# Side-chain swaps in a nanobody against Rof

The target is the transcriptional antiterminator Rof from an Acidobacteriota bacterium.

Target sequence: MTADRYQPISCDYHDQLEEAALHRKQIELEFELEGVPQKERGTIADVFTRQGAEFVKFVAPSGPVEIRLDQIISMREATERDPR

Starting nanobody, numbered sequentially rather than by an antibody scheme: QLQLVESGGGLVQAGGSLRLSCTASGSAYNMGWFRQGPGKEREFVASINVATGATYYVDSVKGRFTISRDNAKNTLYLQMNSLKSEDTAVYYCAALTISPGRSEMHWGKGTRVTVSS

Predicted starting complex, target first:
Amino acid sequence: MTADRYQPISCDYHDQLEEAALHRKQIELEFELEGVPQKERGTIADVFTRQGAEFVKFVAPSGPVEIRLDQIISMREATERDPR
Amino acid sequence: QLQLVESGGGLVQAGGSLRLSCTASGSAYNMGWFRQGPGKEREFVASINVATGATYYVDSVKGRFTISRDNAKNTLYLQMNSLKSEDTAVYYCAALTISPGRSEMHWGKGTRVTVSS
């Protein structure tokens, strides 16, 4: 069994997250919380550090959620269509 | 404390169908099903977002299992079709609650599903 520990993410990936937050991009985020995978569309309201780990505050129709960056499975801009 | 009570498990022949139910005593961010087969670790099966209805499935059950929720009854369902022997497991209802700076999993006691050939 692999111990769960925070692994630092690449600078490019971190920069993509901060860019999405700055420009309030609509993104599709696939992530895990407590072993439960999720996929939601929303915006990144903040990128922050807590106790040596980095998080995003992700705001979606289900409400805001704080996600540790190493538990993000994938991120994609929702620009393929104009959803209005 | 959030309470989860599963029902609907039983013995079924391969190729058959079964519907599991889980009644919750309160609300959650996400609800789902996990399973633990003989000699295996508990694994994720399916989840549904309470607010939006968005669903997620593990690859091995896609097209065969359907998760749904009845908001009025606060009841989660798992419709299992085209059952296979490898689906034999204890199935657990799970609920994910979120509060500032904290996420927490709540578990039911499980319901046994046995698929015979």

Every structure and every effect of a swap below comes from computational prediction, not measurement.

## The face against target residues 30 to 40

Design 1 swaps binder Asn30 to Glu and Met105 to Asn. With these, predicted affinity falls. In the start, Asn30 hydrogen-bonds to target Gln38, and Met105 rests on target Glu34 and Val36. The variant cannot be placed reliably, so added charge near an acidic surface and lost nonpolar contact are only possible causes. The start remains the incumbent, the best design so far.

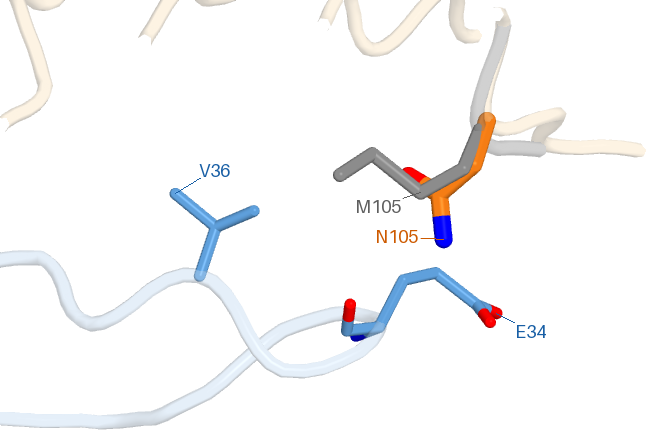
Met105 to Asn overlaid on the earlier pose, with the old side chain gray, the new one orange, and target Glu34 and Val36 blue. Here and below, any dashes link polar atoms that lie close in one sampled model; the text counts only contacts that most of the models share.

Design 2 swaps Thr52 to Gln and Leu96 to Lys. Versus the incumbent, it is predicted to be the weaker binder. Thr52 lies against the target's Pro61 and Ser62 loop, while Leu96 covers target Leu33 and Glu34. No dependable pose emerges, though burying a charge beside a leucine could be costly.

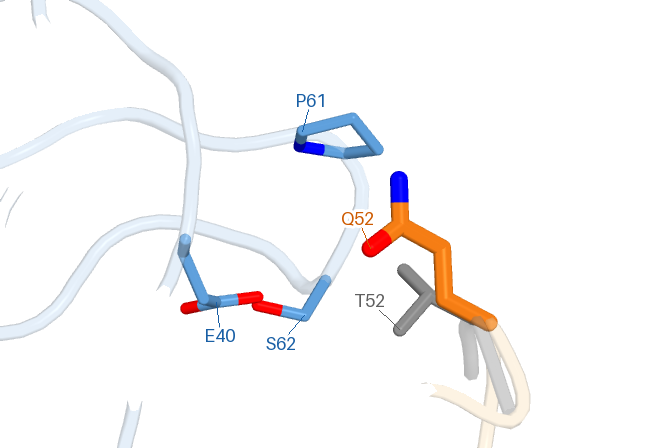
Thr52 to Gln overlaid on the earlier pose, near target Glu40, Pro61 and Ser62.

Design 3 swaps Tyr56 to Val and Gly101 to Trp. Its modelled affinity sinks below the incumbent's. Tyr56 spans target Glu30, Pro37, Gln38 and Lys39 and hydrogen-bonds to that glutamate, whereas Gly101 only grazes target Arg50 and Glu66. Valine is probably too short to replace the ring, but the new arrangement is uncertain.

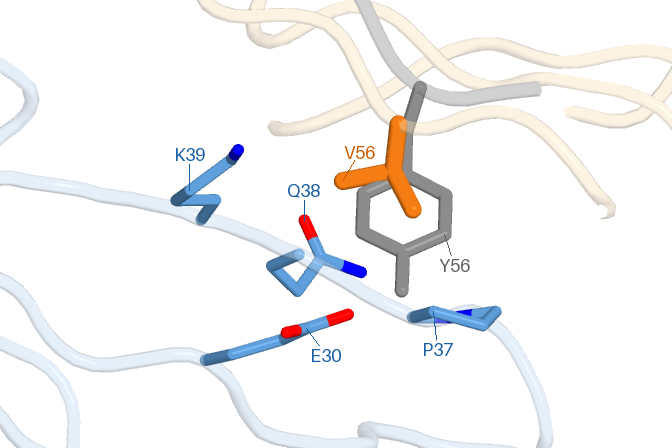
Tyr56 to Val, with target Glu30, Pro37, Gln38 and Lys39.

Design 4 swaps Asn30 to Ser and Ala54 to Asn. Following these, the modelled complex is far more stable, and this design becomes the incumbent. Ser30 keeps the hydrogen bond to target Gln38. Where Ala54 hardly reached target Lys39, Asn54 bonds to its backbone and also bonds to and presses against target Glu40. That glutamate trades a hydrogen bond with binder Tyr29 for one with Thr52 and gains contact with Asn49, while Tyr29 reaches target Val65. The richer polar network may explain the gain, though neither swap is tested alone.

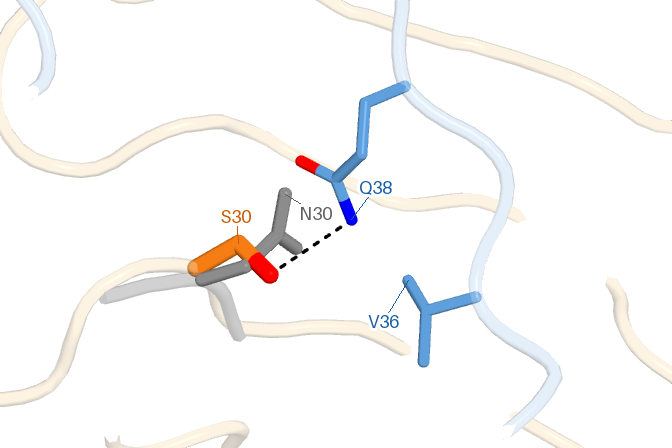
Asn30 to Ser, with target Val36 and Gln38.

Design 5 swaps Ser47 to Trp and Leu96 to Tyr. Predicted outcome: a large loss of affinity. The small Ser47 hydrogen-bonds to the backbone of target Pro37, and Leu96 fits against target Leu33 and Glu34. Aromatic rings may overcrowd these sites, but there is no trustworthy pose to confirm it.

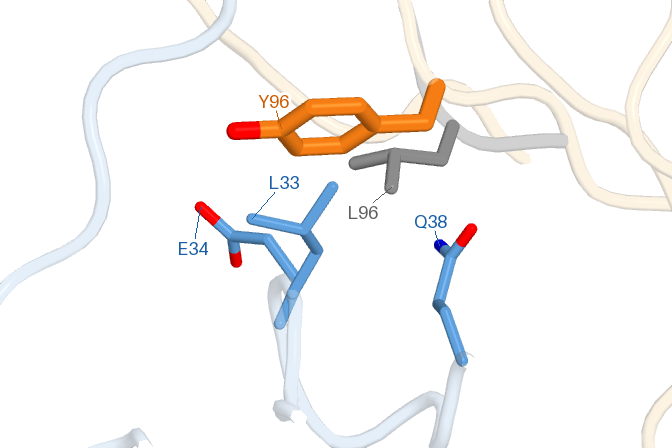
Leu96 to Tyr, with target Leu33, Glu34 and Gln38.

## The binder's CDR3 and CDR2 regions

Design 6 swaps Ile98 to Tyr and Glu104 to Ser. For this binder, the pair is predicted to help binding, and both carry forward. Tyr98 keeps isoleucine's contact with target Val65 and adds a hydrogen bond to the backbone of target Glu66. Position 104 only brushes target Glu34 either way, although serine may ease charge repulsion. Elsewhere, binder Tyr29 gains contact with target Leu33, and Tyr56 loses its bond to target Glu30.

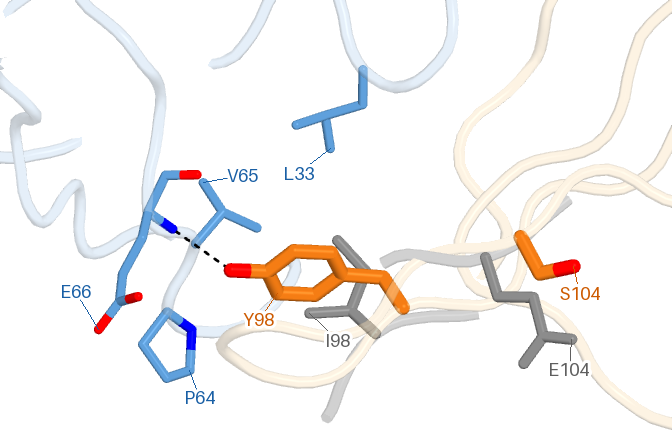
Ile98 to Tyr and Glu104 to Ser, with target Leu33, Pro64, Val65 and Glu66.

Design 7 swaps Tyr56 to Phe and Leu96 to Trp. With these, computed affinity falls sharply. Phenylalanine retains the ring that lies across target Pro37 to Lys39, so suspicion falls on the bulky tryptophan beside target Leu33 and Glu34. The binding geometry is unresolved, however, and the missing hydroxyl could also matter.

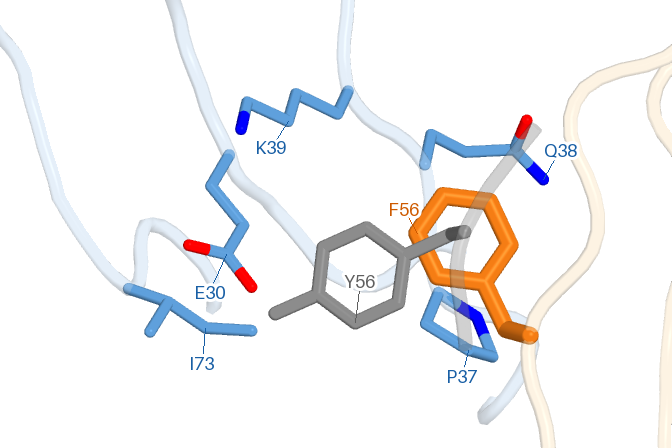
Tyr56 to Phe, with target Glu30 and Pro37 to Lys39.

Design 8 swaps Asn54 to Asp and Tyr56 to Arg. Versus the incumbent, it is expected to bind much more weakly. Asn54 hydrogen-bonds to target Glu40, which aspartate would tend to repel. Arginine replaces the ring beside target Lys39 with a flexible positive chain. Either could hurt, and the model settles on no clear pose.

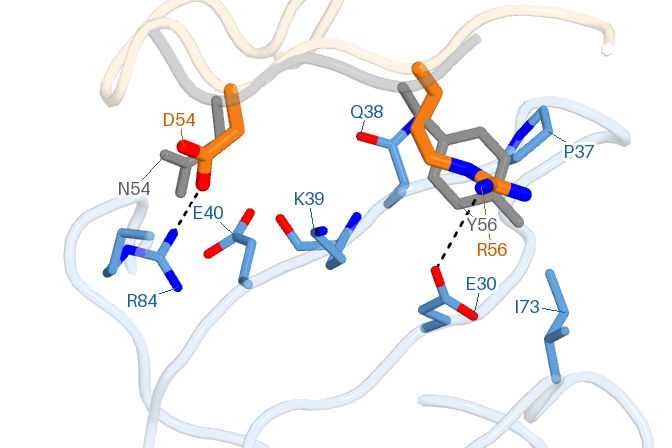
Tyr56 to Arg and Asn54 to Asp, with target Glu30 and Pro37 to Glu40.

Design 9 swaps Asn49 to Leu and Met105 to Leu. Its predicted affinity rises above the incumbent's, and it takes over. Leu49 gives up asparagine's hydrogen bond to target Glu40 but lies against both Gln38 and Glu40. Leu105 preserves methionine's contacts with target Glu34 and Val36. Binder Thr52 lets go of target Glu40, and Tyr29 loses a bond to target Ser62. Better nonpolar fit may outweigh these losses, though the contacts do not say which leucine matters.

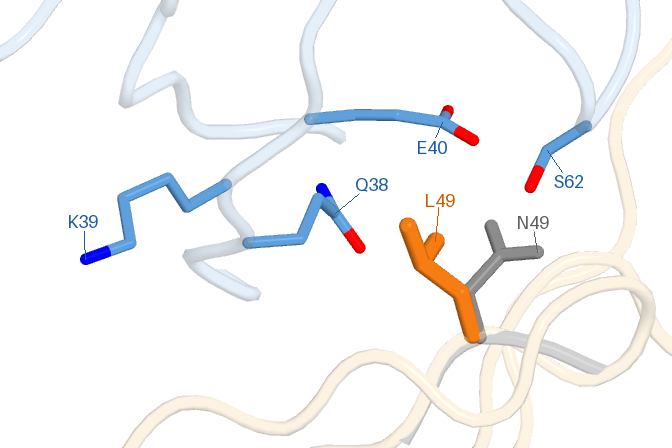
Asn49 to Leu, with target Gln38, Lys39, Glu40 and Ser62.

## The target strands around Gln38 and Val65

Design 10 swaps Tyr56 to Gly and Gly101 to Tyr. Following these, the predicted complex is less stable. Gly56 forfeits the ring's contacts with target Glu30 and Pro37 to Lys39. Tyr101 finds no lasting partner where glycine skimmed target Arg50 and Glu66, so a ring there apparently cannot compensate.

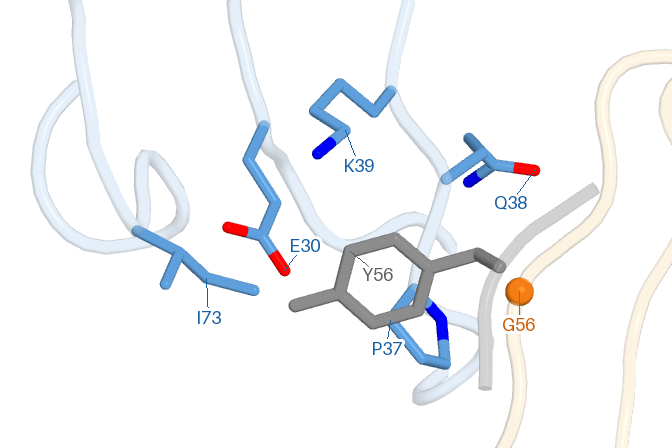
Tyr56 to Gly, with target Glu30 and Pro37 to Lys39.

Design 11 swaps Leu49 back to Asn and Tyr98 to Leu. Predicted outcome: loss of affinity. Binder Asn49 and Thr52 regain their hydrogen bonds to target Glu40, but Asn54 loses its bond to the target's Lys39 backbone. Leu98 scarcely reaches target Leu33 and Val65 and lacks tyrosine's bond to Glu66. Restoring the polar contacts seems insufficient to offset these losses.

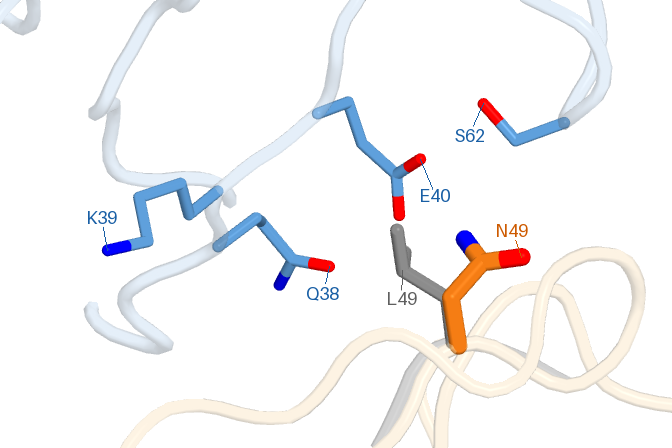
Leu49 to Asn, with target Gln38, Lys39, Glu40 and Ser62.

Design 12 swaps Tyr56 to Asn and Tyr98 to Arg. For this binder, the pair is predicted to hinder binding severely. Asn56 hydrogen-bonds to target Glu30 but loses the ring's broad packing. Arg98 still touches target Val65, without the backbone bond to Glu66. A hydrogen bond at position 56 looks a poor substitute for aromatic surface.

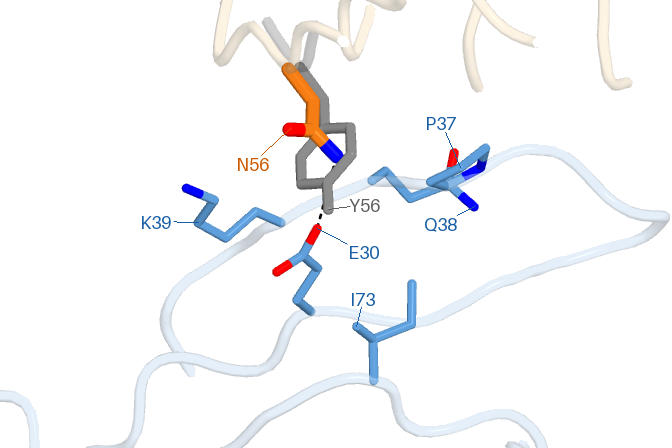
Tyr56 to Asn, with target Glu30 and Pro37 to Lys39.

## The target loops at Glu34 and Ser62

Design 13 swaps Leu96 to Gln and Tyr98 to Arg. With these, modelled affinity drops steeply. Gln96 stays against target Leu33 and Glu34 and even bonds to the Leu33 backbone. Arg98 again keeps target Val65 but loses the Glu66 bond. Binder Ser30 also loses its bond to target Gln38, and Leu105 its contact with target Glu34, suggesting a wider disturbance.

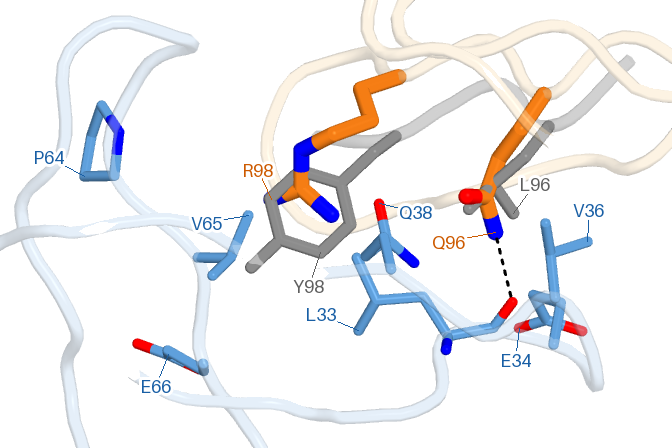
Leu96 to Gln and Tyr98 to Arg, with target Leu33, Glu34, Val65 and Glu66.

Design 14 swaps Thr52 to Gln and Gly101 to Arg. It is predicted to bind about as well as the incumbent, which stays. Gln52 keeps target Pro61 and adds Ser62, which binder Ala51 releases. Arg101 leans on target Arg50, where like charges may cancel the benefit of closer contact. The tolerance of Gln52 here hints that Lys96 was the liability in design 2.

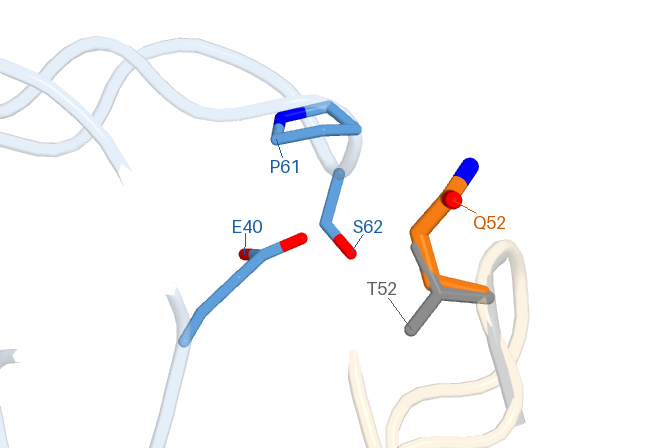
Thr52 to Gln, with target Glu40, Pro61 and Ser62.

## The target strand from Val36 to Glu40

Design 15 swaps Leu49 to His and Leu96 to Ser. Its computed affinity sinks far below the incumbent's. Leu49 covers target Gln38 and Glu40, and Leu96 covers target Leu33 and Glu34. More polar replacements plausibly weaken these patches, although the variant's placement is too uncertain to tell.

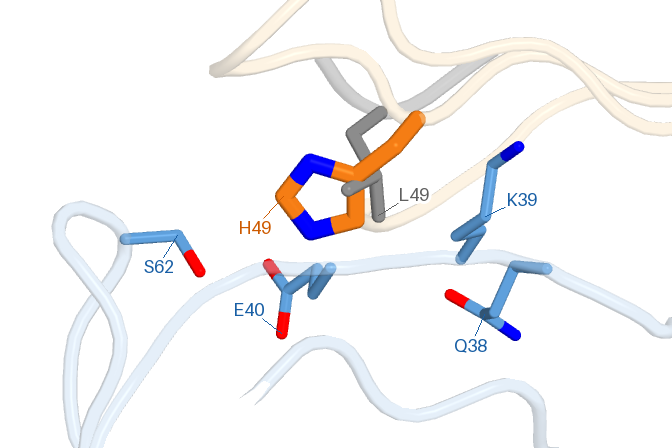
Leu49 to His, with target Gln38, Lys39, Glu40 and Ser62.

Design 16 swaps Tyr56 to His and Leu105 to Glu. Following these, the modelled complex is far less stable. His56 bonds to target Glu30 and keeps much of the ring's packing, but it misses target Lys39, whose backbone bond to binder Asn54 also disappears. Glu105 loses target Val36 and sits against target Glu34, probably an unfavorable pairing of acids.

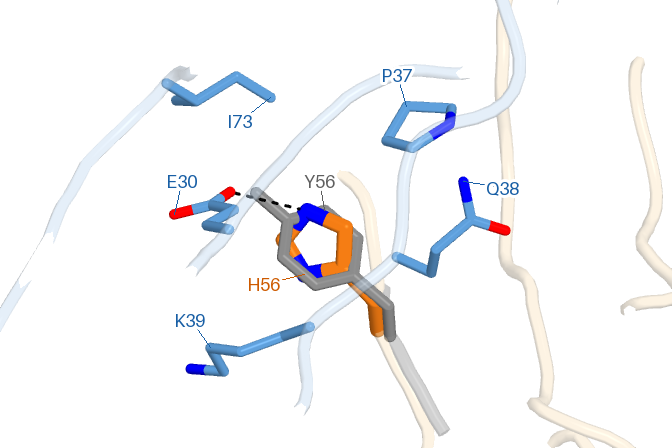
Tyr56 to His, with target Glu30 and Pro37 to Lys39.

Design 17 swaps Tyr56 to Gln and Tyr98 to Arg. Predicted outcome: a large loss of affinity. Gln56 bonds to target Glu30 and touches Gln38 and Lys39, but leaves Pro37 uncovered. Arg98 stays on target Val65 and bonds to the backbone of Pro64 instead of Glu66, while binder Ser103 loses its bond to target Glu34. Flexible polar chains again seem unable to replace the rings.

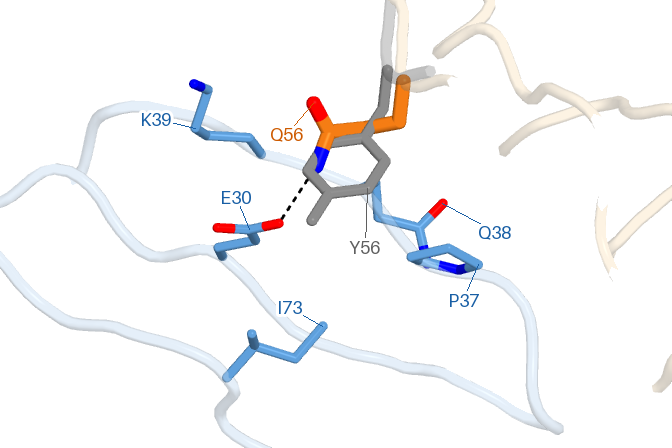
Tyr56 to Gln, with target Glu30 and Pro37 to Lys39.

## The whole interface

Design 9 is the best overall, with a confidently modelled interface and far stronger predicted binding than the start. It carries Asn30 to Ser, Asn49 to Leu, Ala54 to Asn, Ile98 to Tyr, Glu104 to Ser and Met105 to Leu.

Final sequence: QLQLVESGGGLVQAGGSLRLSCTASGSAYSMGWFRQGPGKEREFVASILVATGNTYYVDSVKGRFTISRDNAKNTLYLQMNSLKSEDTAVYYCAALTYSPGRSSLHWGKGTRVTVSS

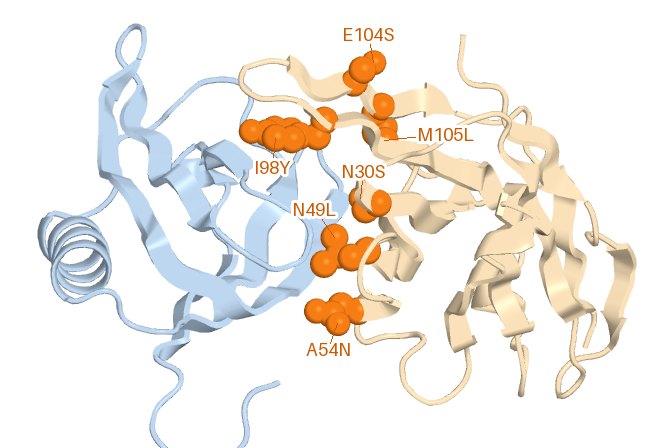
The final complex, with the target pale blue, the binder pale orange, and side chains that differ from the start as orange spheres.

Because the swaps come in pairs, preferences at single positions are inferences. The predictions favor tyrosine at binder position 56, spread over target Glu30 and Pro37 to Lys39, and at 98, where it meets target Val65 and the Glu66 backbone. They favor leucine at 96 and 105 against target Leu33, Glu34 and Val36, and at 49 over target Gln38 and Glu40. Binder Phe34 and Phe44, never varied, add contact with target Val36 and Pro37. Compact polar residues supply hydrogen bonds: Ser30 to target Gln38, Ser103 to target Glu34, and Ser47 and Asn54 to the target backbone at Pro37 and Lys39.

Binder positions 52 and 101 appear more tolerant. The predictions disfavor designs that replace Tyr56 or Tyr98, put aromatic or polar side chains at 96, add bulk at 47, or place acids at 30, 54 or 105. Against this target, they give little reward for a new hydrogen bond that costs well-fitted packing.